Engineer: A lone tyrosine sits amid the helices and loops of this site, on an anti-sigma factor antagonist from an FCB group bacterium. The binder is a nanobody, numbered sequentially along its chain.

Target: MKLEIKPSGDATVLELSGDVTDVSDSGLMRETVHKLAEQGKTKVVADLGNVGLMNSLGIGMLIASYTTLKNKAGDLKLANITDRIKSLLVITRLLTVFDCYDSVNEAVRSFKK

Starting binder: EVQLVESGGGVVQPGGSLRLSCVASRISFDLLLVAWYRQTPGNQRDWLATIYLNIFMNYADSVKGRFTVSRDNAKNTVYLQMNSLRPEDTALYYCRDFKRDYWGQGTLVTVSS

Structure prediction before any mutation:
Amino acid sequence: MKLEIKPSGDATVLELSGDVTDVSDSGLMRETVHKLAEQGKTKVVADLGNVGLMNSLGIGMLIASYTTLKNKAGDLKLANITDRIKSLLVITRLLTVFDCYDSVNEAVRSFKK
Amino acid sequence: EVQLVESGGGVVQPGGSLRLSCVASRISFDLLLVAWYRQTPGNQRDWLATIYLNIFMNYADSVKGRFTVSRDNAKNTVYLQMNSLRPEDTALYYCRDFKRDYWGQGTLVTVSS
């Protein structure tokens, strides 16, 4: 898994690419989100458009990152989810927990009050 | 309209155990992703544990190995089992539903000799 950090308005966009299948992938995302939260950058969008396989470690990564941001009055929003990722969120019943958007721009705009 | 209700707090000696419960005020509200927090006077609420259904649990380092979060699906109830209690565990304990950001009013735990 590769992870790139891009600011976008009030939000921070995390562009993920590759597979999310091992402990190092989960650790990288969780550490990145923790540092953002400490910096007060608590409005985060995960761009999943280039993510391939995601297993239970990937799901745990998303839950842990989400709770870290919510603990700082922020949020983790998901953008560009593929049919594979959407099916995984349906099976795990997380589609009702995460706010999912068709594009990064829509996700970023959703943070505006 | 929906409130979370914590119960099970009380006075216990060091080394003792308590089990806290969290339910929703409306039976139709499914507790999917829930966390426990505690708060001492003059301090921010500290995150303790998160549970997603019965399949993902994550703990703060300060309570790992002593506290266990669990869920009874039939009763739609989330539990926090607290073992090996210490005086520093004295606090008001809250549960939180992450999707709707609902909180309870808390249940007091006092650990004293």

Analyst: That is the target's Tyr66, on a helix with Ile63, Thr67 and Lys70, near a loop bearing Arg93 and Val97. All structures and binding outcomes here are computed, not measured. Each trial is compared with the reference, the best design so far.

Engineer: Is the binder worse after p.Tyr52Arg, in CDR2?

Analyst: Yes, it is predicted to bind far worse. Tyr52 rests against the target's Ile63, Thr92 and Leu94 and hydrogen-bonds to the Thr92 backbone. With arginine, no reliable pose emerges. A positive charge may suit this greasy patch beside Arg93 poorly.

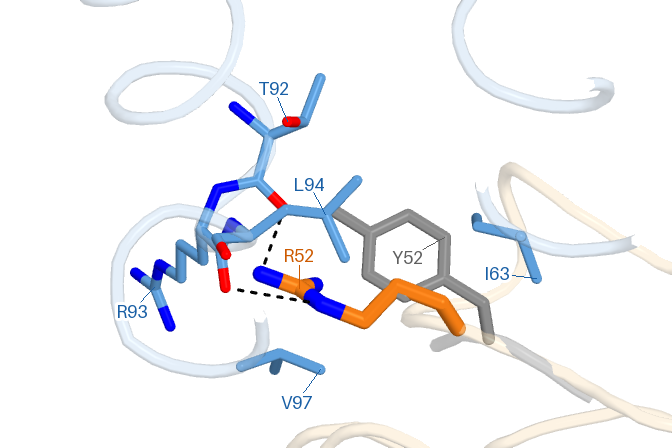
The p.Tyr52Arg site by target Ile63, Thr92 and Leu94, with the old side chain gray, the new orange and target residues blue. These views use one predicted model apiece and draw its polar contacts as dashes; the text follows the consensus of the predictions, so the two can differ.

Engineer: Would p.Phe98Trp, in CDR3, bind weaker or stronger?

Analyst: Much weaker, by prediction. Phe98 lies against the target's Tyr66, Thr67 and Lys70, whereas the variant cannot be placed with confidence. The double ring is perhaps too bulky there.

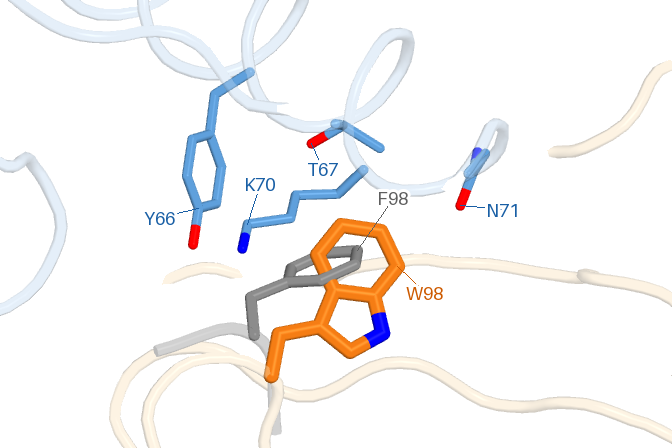
Position of p.Phe98Trp beside target Tyr66, Thr67 and Lys70.

Engineer: Which word fits p.Thr50Tyr, in CDR2: stronger or weaker?

Analyst: Stronger, in the prediction. Threonine reaches only the target's Thr67, while tyrosine also covers Ile63 and Ala64, and the binder's Leu33 picks up Ile63. The ring probably buries more nonpolar helix surface. This becomes the reference.

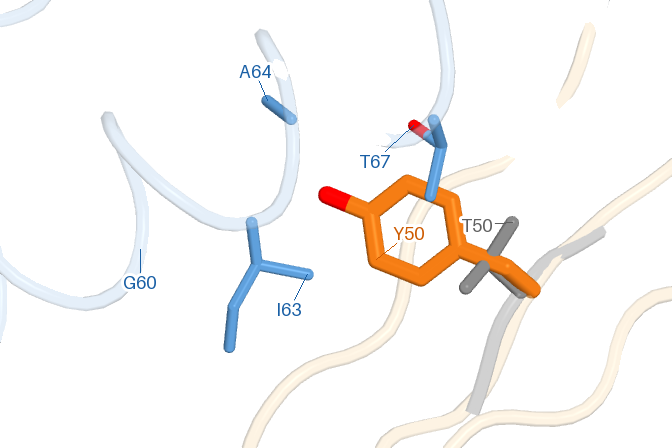
The p.Thr50Tyr substitution with target Ile63, Ala64 and Thr67.

Engineer: Does p.Tyr50Ser with p.Phe56His, both in CDR2, help or hurt?

Analyst: It hurts predicted binding badly. Serine gives up the target's Ile63 and Ala64 and only grazes Thr67. Histidine keeps phenylalanine's partners, target Ser56, Ile59, Gly60 and Ile63, but is more polar. Either substitution could be responsible.

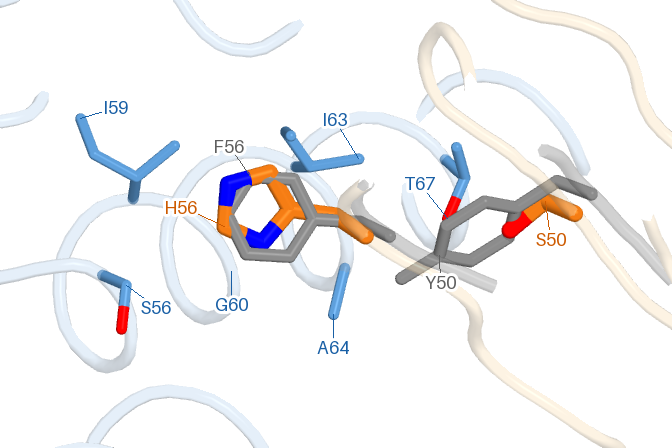
Both p.Tyr50Ser and p.Phe56His, with target Ile59, Ile63 and Thr67.

Engineer: Does p.Leu32Gln, in CDR1, with p.Phe56Arg do anything to binding?

Analyst: Yes, the pair is predicted to weaken it greatly. Leu32 only brushes the target's Arg93, Thr96 and Val97, while Phe56 covers the patch around Ile59. No dependable pose remains. Putting charge on that patch is a plausible cause, though it isn't isolated.

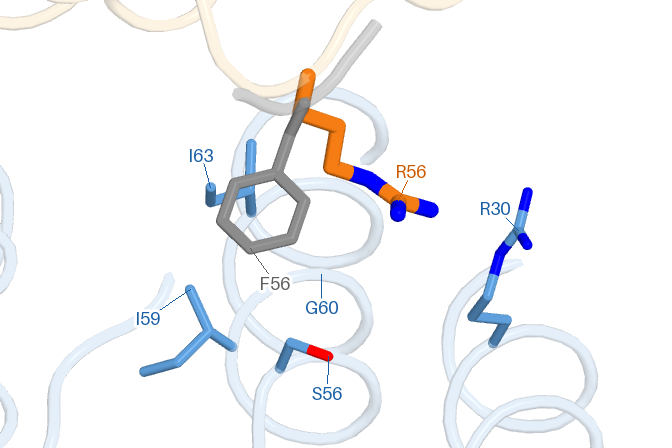
The p.Phe56Arg substitution near target Ser56, Ile59 and Ile63.

Engineer: With Tyr50 now present, is the binder worse after p.Phe98Trp?

Analyst: Yes, again far worse in the model. Phenylalanine's fit against target Tyr66, Thr67 and Lys70 gives way to an uncertain pose, so the ring at binder position 50 offers no rescue.

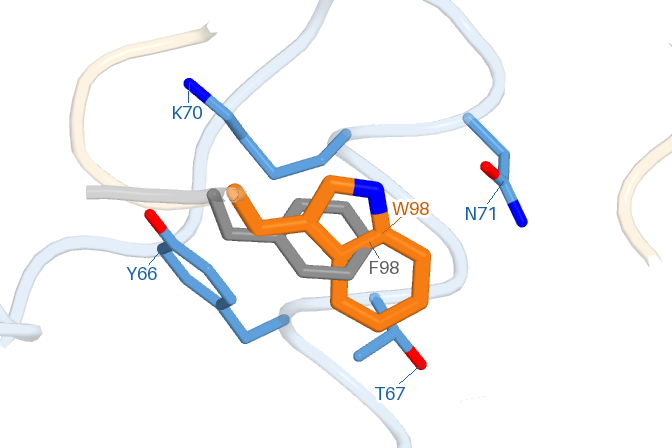
The p.Phe98Trp site with target Tyr66, Thr67, Lys70 and Asn71.

Engineer: Would p.Leu33Trp, in CDR1, come out weaker or stronger?

Analyst: Much weaker is the expectation. Like leucine, tryptophan meets the target's Ile63 and Tyr66, but it trades Thr67 for Val97. The binder's Tyr52 gains packing on Thr92, yet Tyr50 loses Ala64 and Phe56 loses target Ser56. The bulk seems to unsettle neighboring contacts.

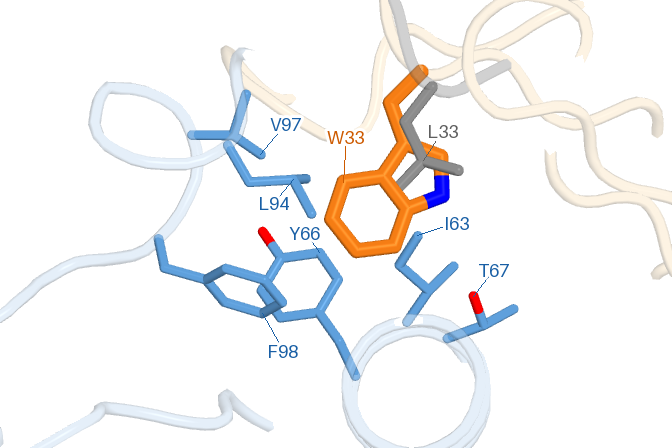
The p.Leu33Trp substitution among target Ile63, Tyr66, Thr67 and Val97.

Engineer: Stronger or weaker for p.Leu33Lys with p.Tyr50Gln?

Analyst: Far weaker, as computed. Both original side chains lean on the target's Ile63 and Thr67, and their replacements yield no trustworthy pose. Charged and polar groups presumably cover that surface poorly, but their effects can't be separated.

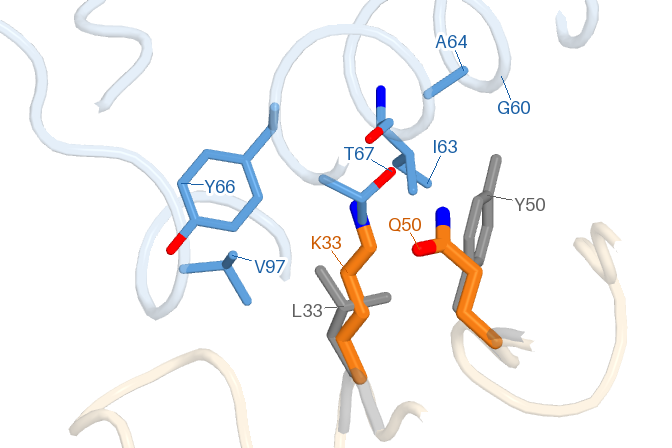
The p.Leu33Lys and p.Tyr50Gln variant laid onto the earlier pose, by target Ile63, Tyr66 and Thr67.

Engineer: Does p.Arg96Lys, in CDR3, help or hurt?

Analyst: It hurts predicted binding. Despite the like charge of the target's Lys70, arginine hydrogen-bonds to that residue's backbone and to Asn71. Lysine holds no lasting contact. Arginine's reach and branched donor group likely matter more than charge alone.

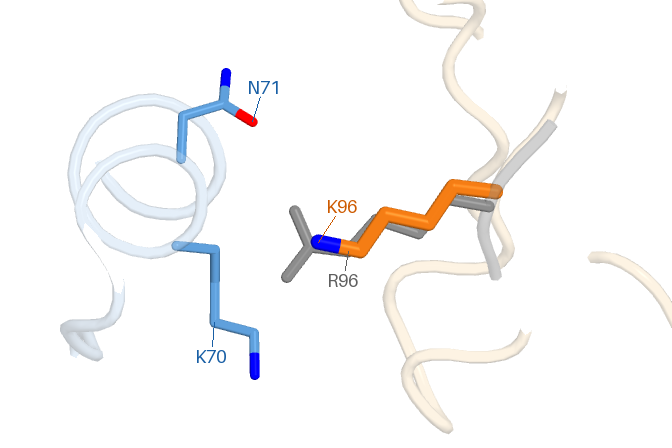
The p.Arg96Lys substitution opposite target Lys70 and Asn71.

Engineer: Does p.Tyr52Glu with p.Asn58Glu, both in CDR2, change binding at all?

Analyst: Yes, the pair strengthens it in the prediction. Glu52 keeps the target's Leu94 but loses Ile63 and the Thr92 hydrogen bond. Glu58 forms a salt bridge with target Arg30, which asparagine hardly reaches, and the binder's Leu53 gains packing on Arg93. Acids may suit a site flanked by arginines, though neither substitution can take sole credit. Both enter the reference.

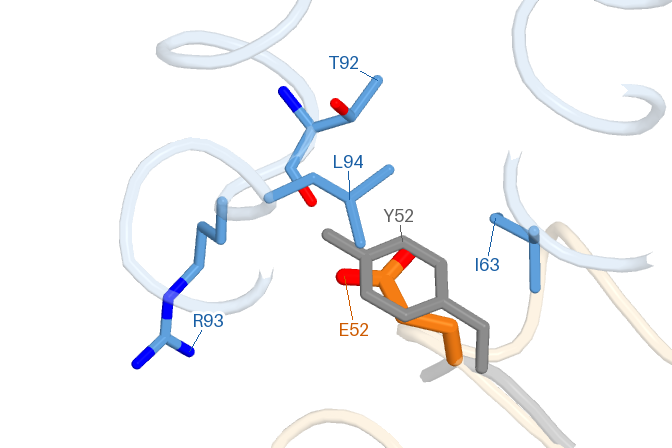
The p.Tyr52Glu substitution beside target Ile63, Thr92, Arg93 and Leu94.

Engineer: Is the binder worse after p.Phe56Trp?

Analyst: No, predicted binding is about the same. Tryptophan covers the same target residues, Ser56, Ile59, Gly60, Ile63 and Thr92, and adds a hydrogen bond to the Ser56 backbone. The binder's Leu53 loses Arg93, possibly offsetting that. The reference keeps phenylalanine.

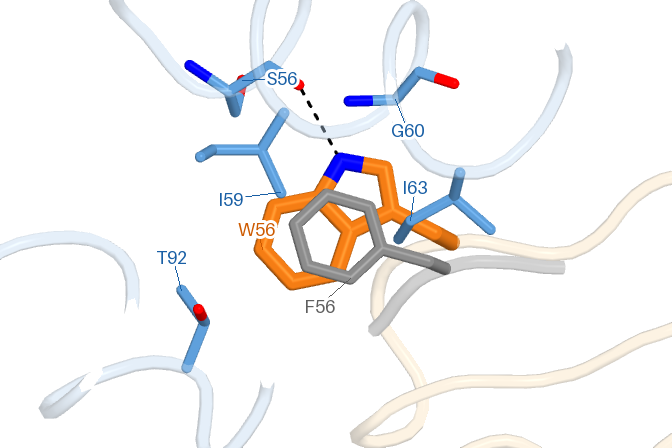
The p.Phe56Trp substitution over target Ser56, Ile59, Ile63 and Thr92.

Engineer: Would p.Phe98Leu bind weaker or stronger?

Analyst: Stronger, the model suggests. Leucine gives up packing on the target's Tyr66 and Lys70, keeps Thr67, and hydrogen-bonds to Lys70 through its own backbone. The binder's Trp47 gains Thr67 and Arg96 settles against Lys70, though Tyr50 loses Ala64. A smaller side chain may let its neighbors close in. Leu98 joins the reference.

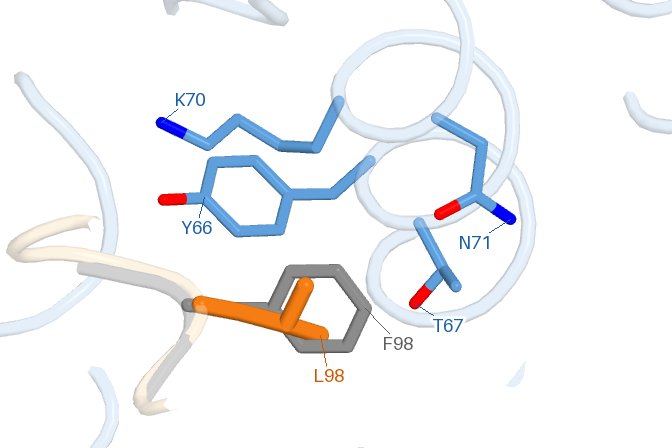
The p.Phe98Leu substitution next to target Tyr66, Thr67 and Lys70.

Engineer: Which word suits p.Glu52Pro with p.Phe56Leu: stronger or weaker?

Analyst: Weaker, by a wide predicted margin. Glu52 by now touches the target's Ile63 and Leu94, and proline keeps only Ile63. Leu56 retains only target Ser56 and Ile59. The binder's Tyr50 and Leu53 find new contacts, but Trp47 loses Asn71 and Arg96 stops packing on Lys70. Reduced coverage or a proline-constrained loop could be to blame.

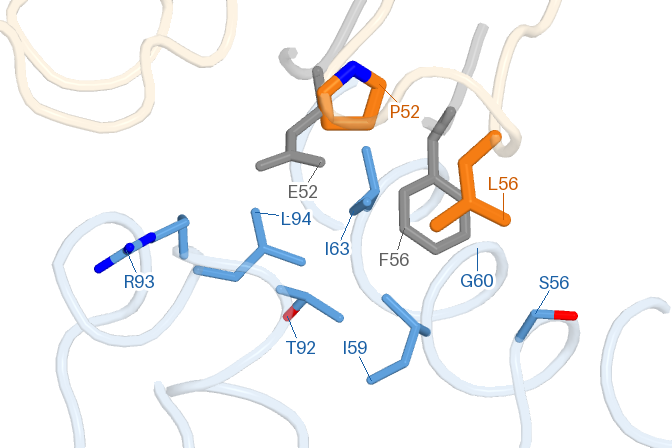
Both p.Glu52Pro and p.Phe56Leu, with target Ile59, Ile63 and Leu94.

Engineer: Does p.Leu33Tyr with p.Leu98Met help or hurt?

Analyst: It hurts severely in the prediction, and the pose shifts. The leucines sit on the target's Ile63, Tyr66 and Thr67, whereas Tyr33 has no stable partner and Met98 merely skims the target's Leu53 and Ile91. The binder's Asp30 loses its salt bridge to Arg93, and Arg96 leaves Lys70. Crowding at position 33 would echo the tryptophan result, but methionine may contribute.

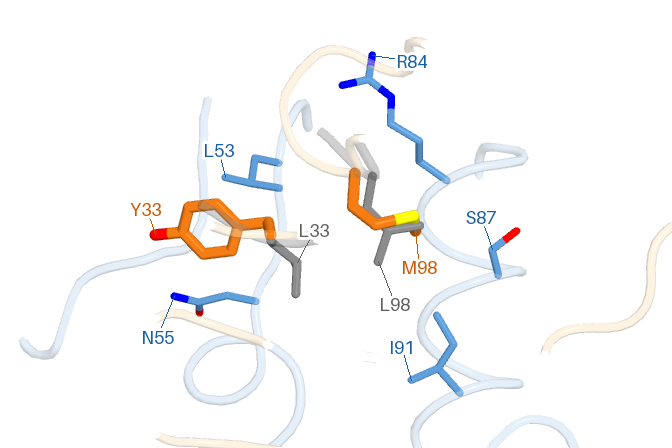
The p.Leu33Tyr and p.Leu98Met substitutions, with the old binder laid onto the new pose near target Leu53 and Ile91.

Engineer: Does p.Tyr50Phe do anything to binding?

Analyst: Not really, it is predicted to be neutral. Phenylalanine keeps the target's Ile63 and Thr67 and adds Ala64, suggesting that the ring matters and the hydroxyl is dispensable. The reference retains tyrosine.

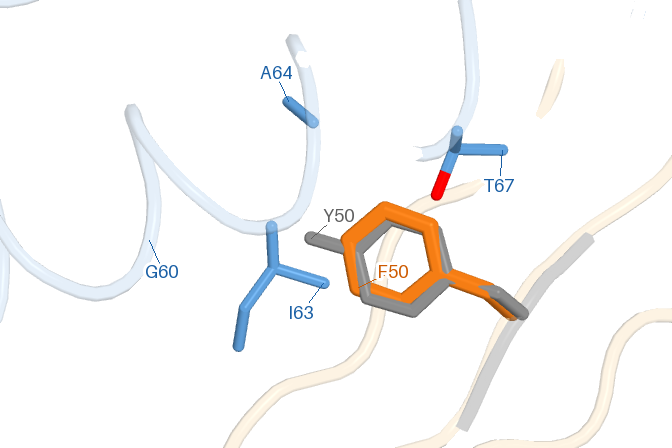
The p.Tyr50Phe substitution against target Ile63, Ala64 and Thr67.

Engineer: Is the binder worse after p.Lys99Ser, in CDR3?

Analyst: Yes, far worse by prediction. The binder's Lys99 forms a salt bridge with the target's Asp99, lies along Val97 and hydrogen-bonds to its backbone. With short, uncharged serine, no convincing pose appears. Lost reach or lost charge could explain it.

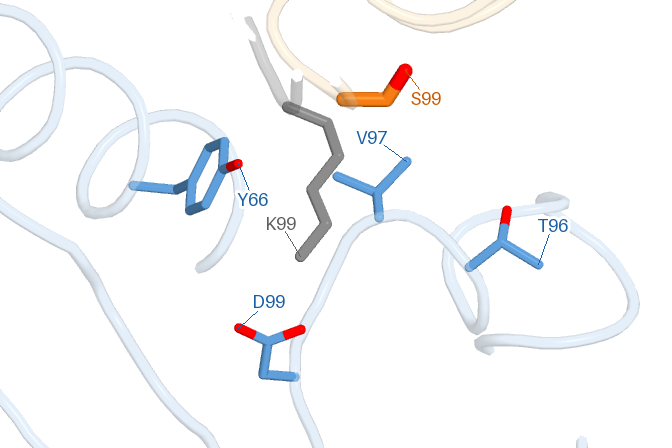
The p.Lys99Ser variant laid onto the earlier pose, near target Val97 and Asp99.

Engineer: Would p.Lys99Met bind weaker or stronger?

Analyst: Much weaker, as modelled, and the pose is again unresolved. Methionine has similar length but cannot pair with target Asp99 or donate lysine's hydrogen bond to Val97. That points to the charged amine as the important part.

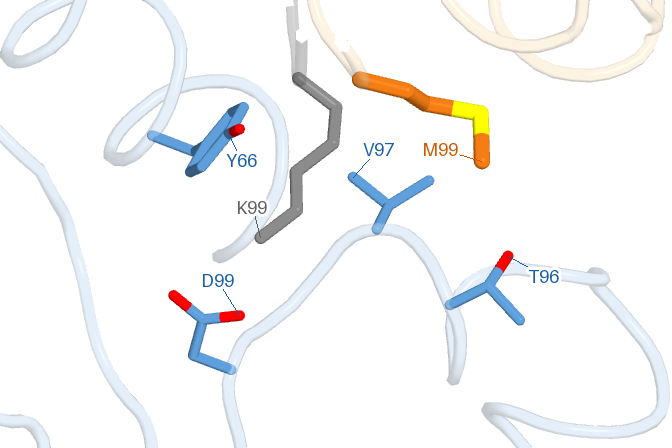
The p.Lys99Met variant laid onto the earlier pose, by target Thr96, Val97 and Asp99.

Engineer: Which design comes out best overall?

Analyst: The one carrying p.Thr50Tyr, p.Tyr52Glu, p.Asn58Glu and p.Phe98Leu. It is predicted to bind far better than the start, with a confidently modelled interface.

Final binder: EVQLVESGGGVVQPGGSLRLSCVASRISFDLLLVAWYRQTPGNQRDWLAYIELNIFMEYADSVKGRFTVSRDNAKNTVYLQMNSLRPEDTALYYCRDLKRDYWGQGTLVTVSS

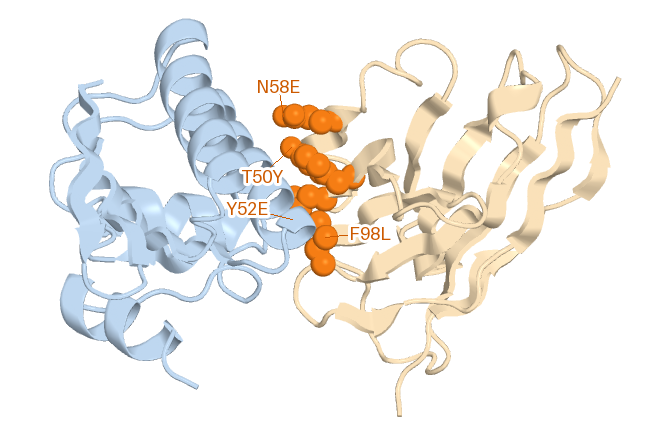
The final complex, target pale blue and binder pale orange, with side chains that differ from the start as orange spheres.

Engineer: So what does this target want from a binder?

Analyst: The predictions favor nonpolar cover over the target's helix from Ile59 to Thr67. That means tyrosine or phenylalanine at binder position 50, phenylalanine or tryptophan at 56, and compact leucines at 33 and 98.

Around that core, they favor matched polar partners: binder Lys99 for target Asp99 and Val97, and binder Arg96 for the Lys70 backbone. The binder's Asp30 and Asp101 pair with Arg93 and Lys70, and its framework Tyr37 and Trp47 meet Asn71, though none of those binder residues is varied. Binder Glu58, facing Arg30, and Glu52 are supported only as a pair.

The predictions argue against tryptophan at binder positions 33 and 98, arginine at 52, lysine at 96 and losing the charge at 99. Less certainly, since they come in pairs, small or polar replacements for the rings at 50 and 56 are also best avoided.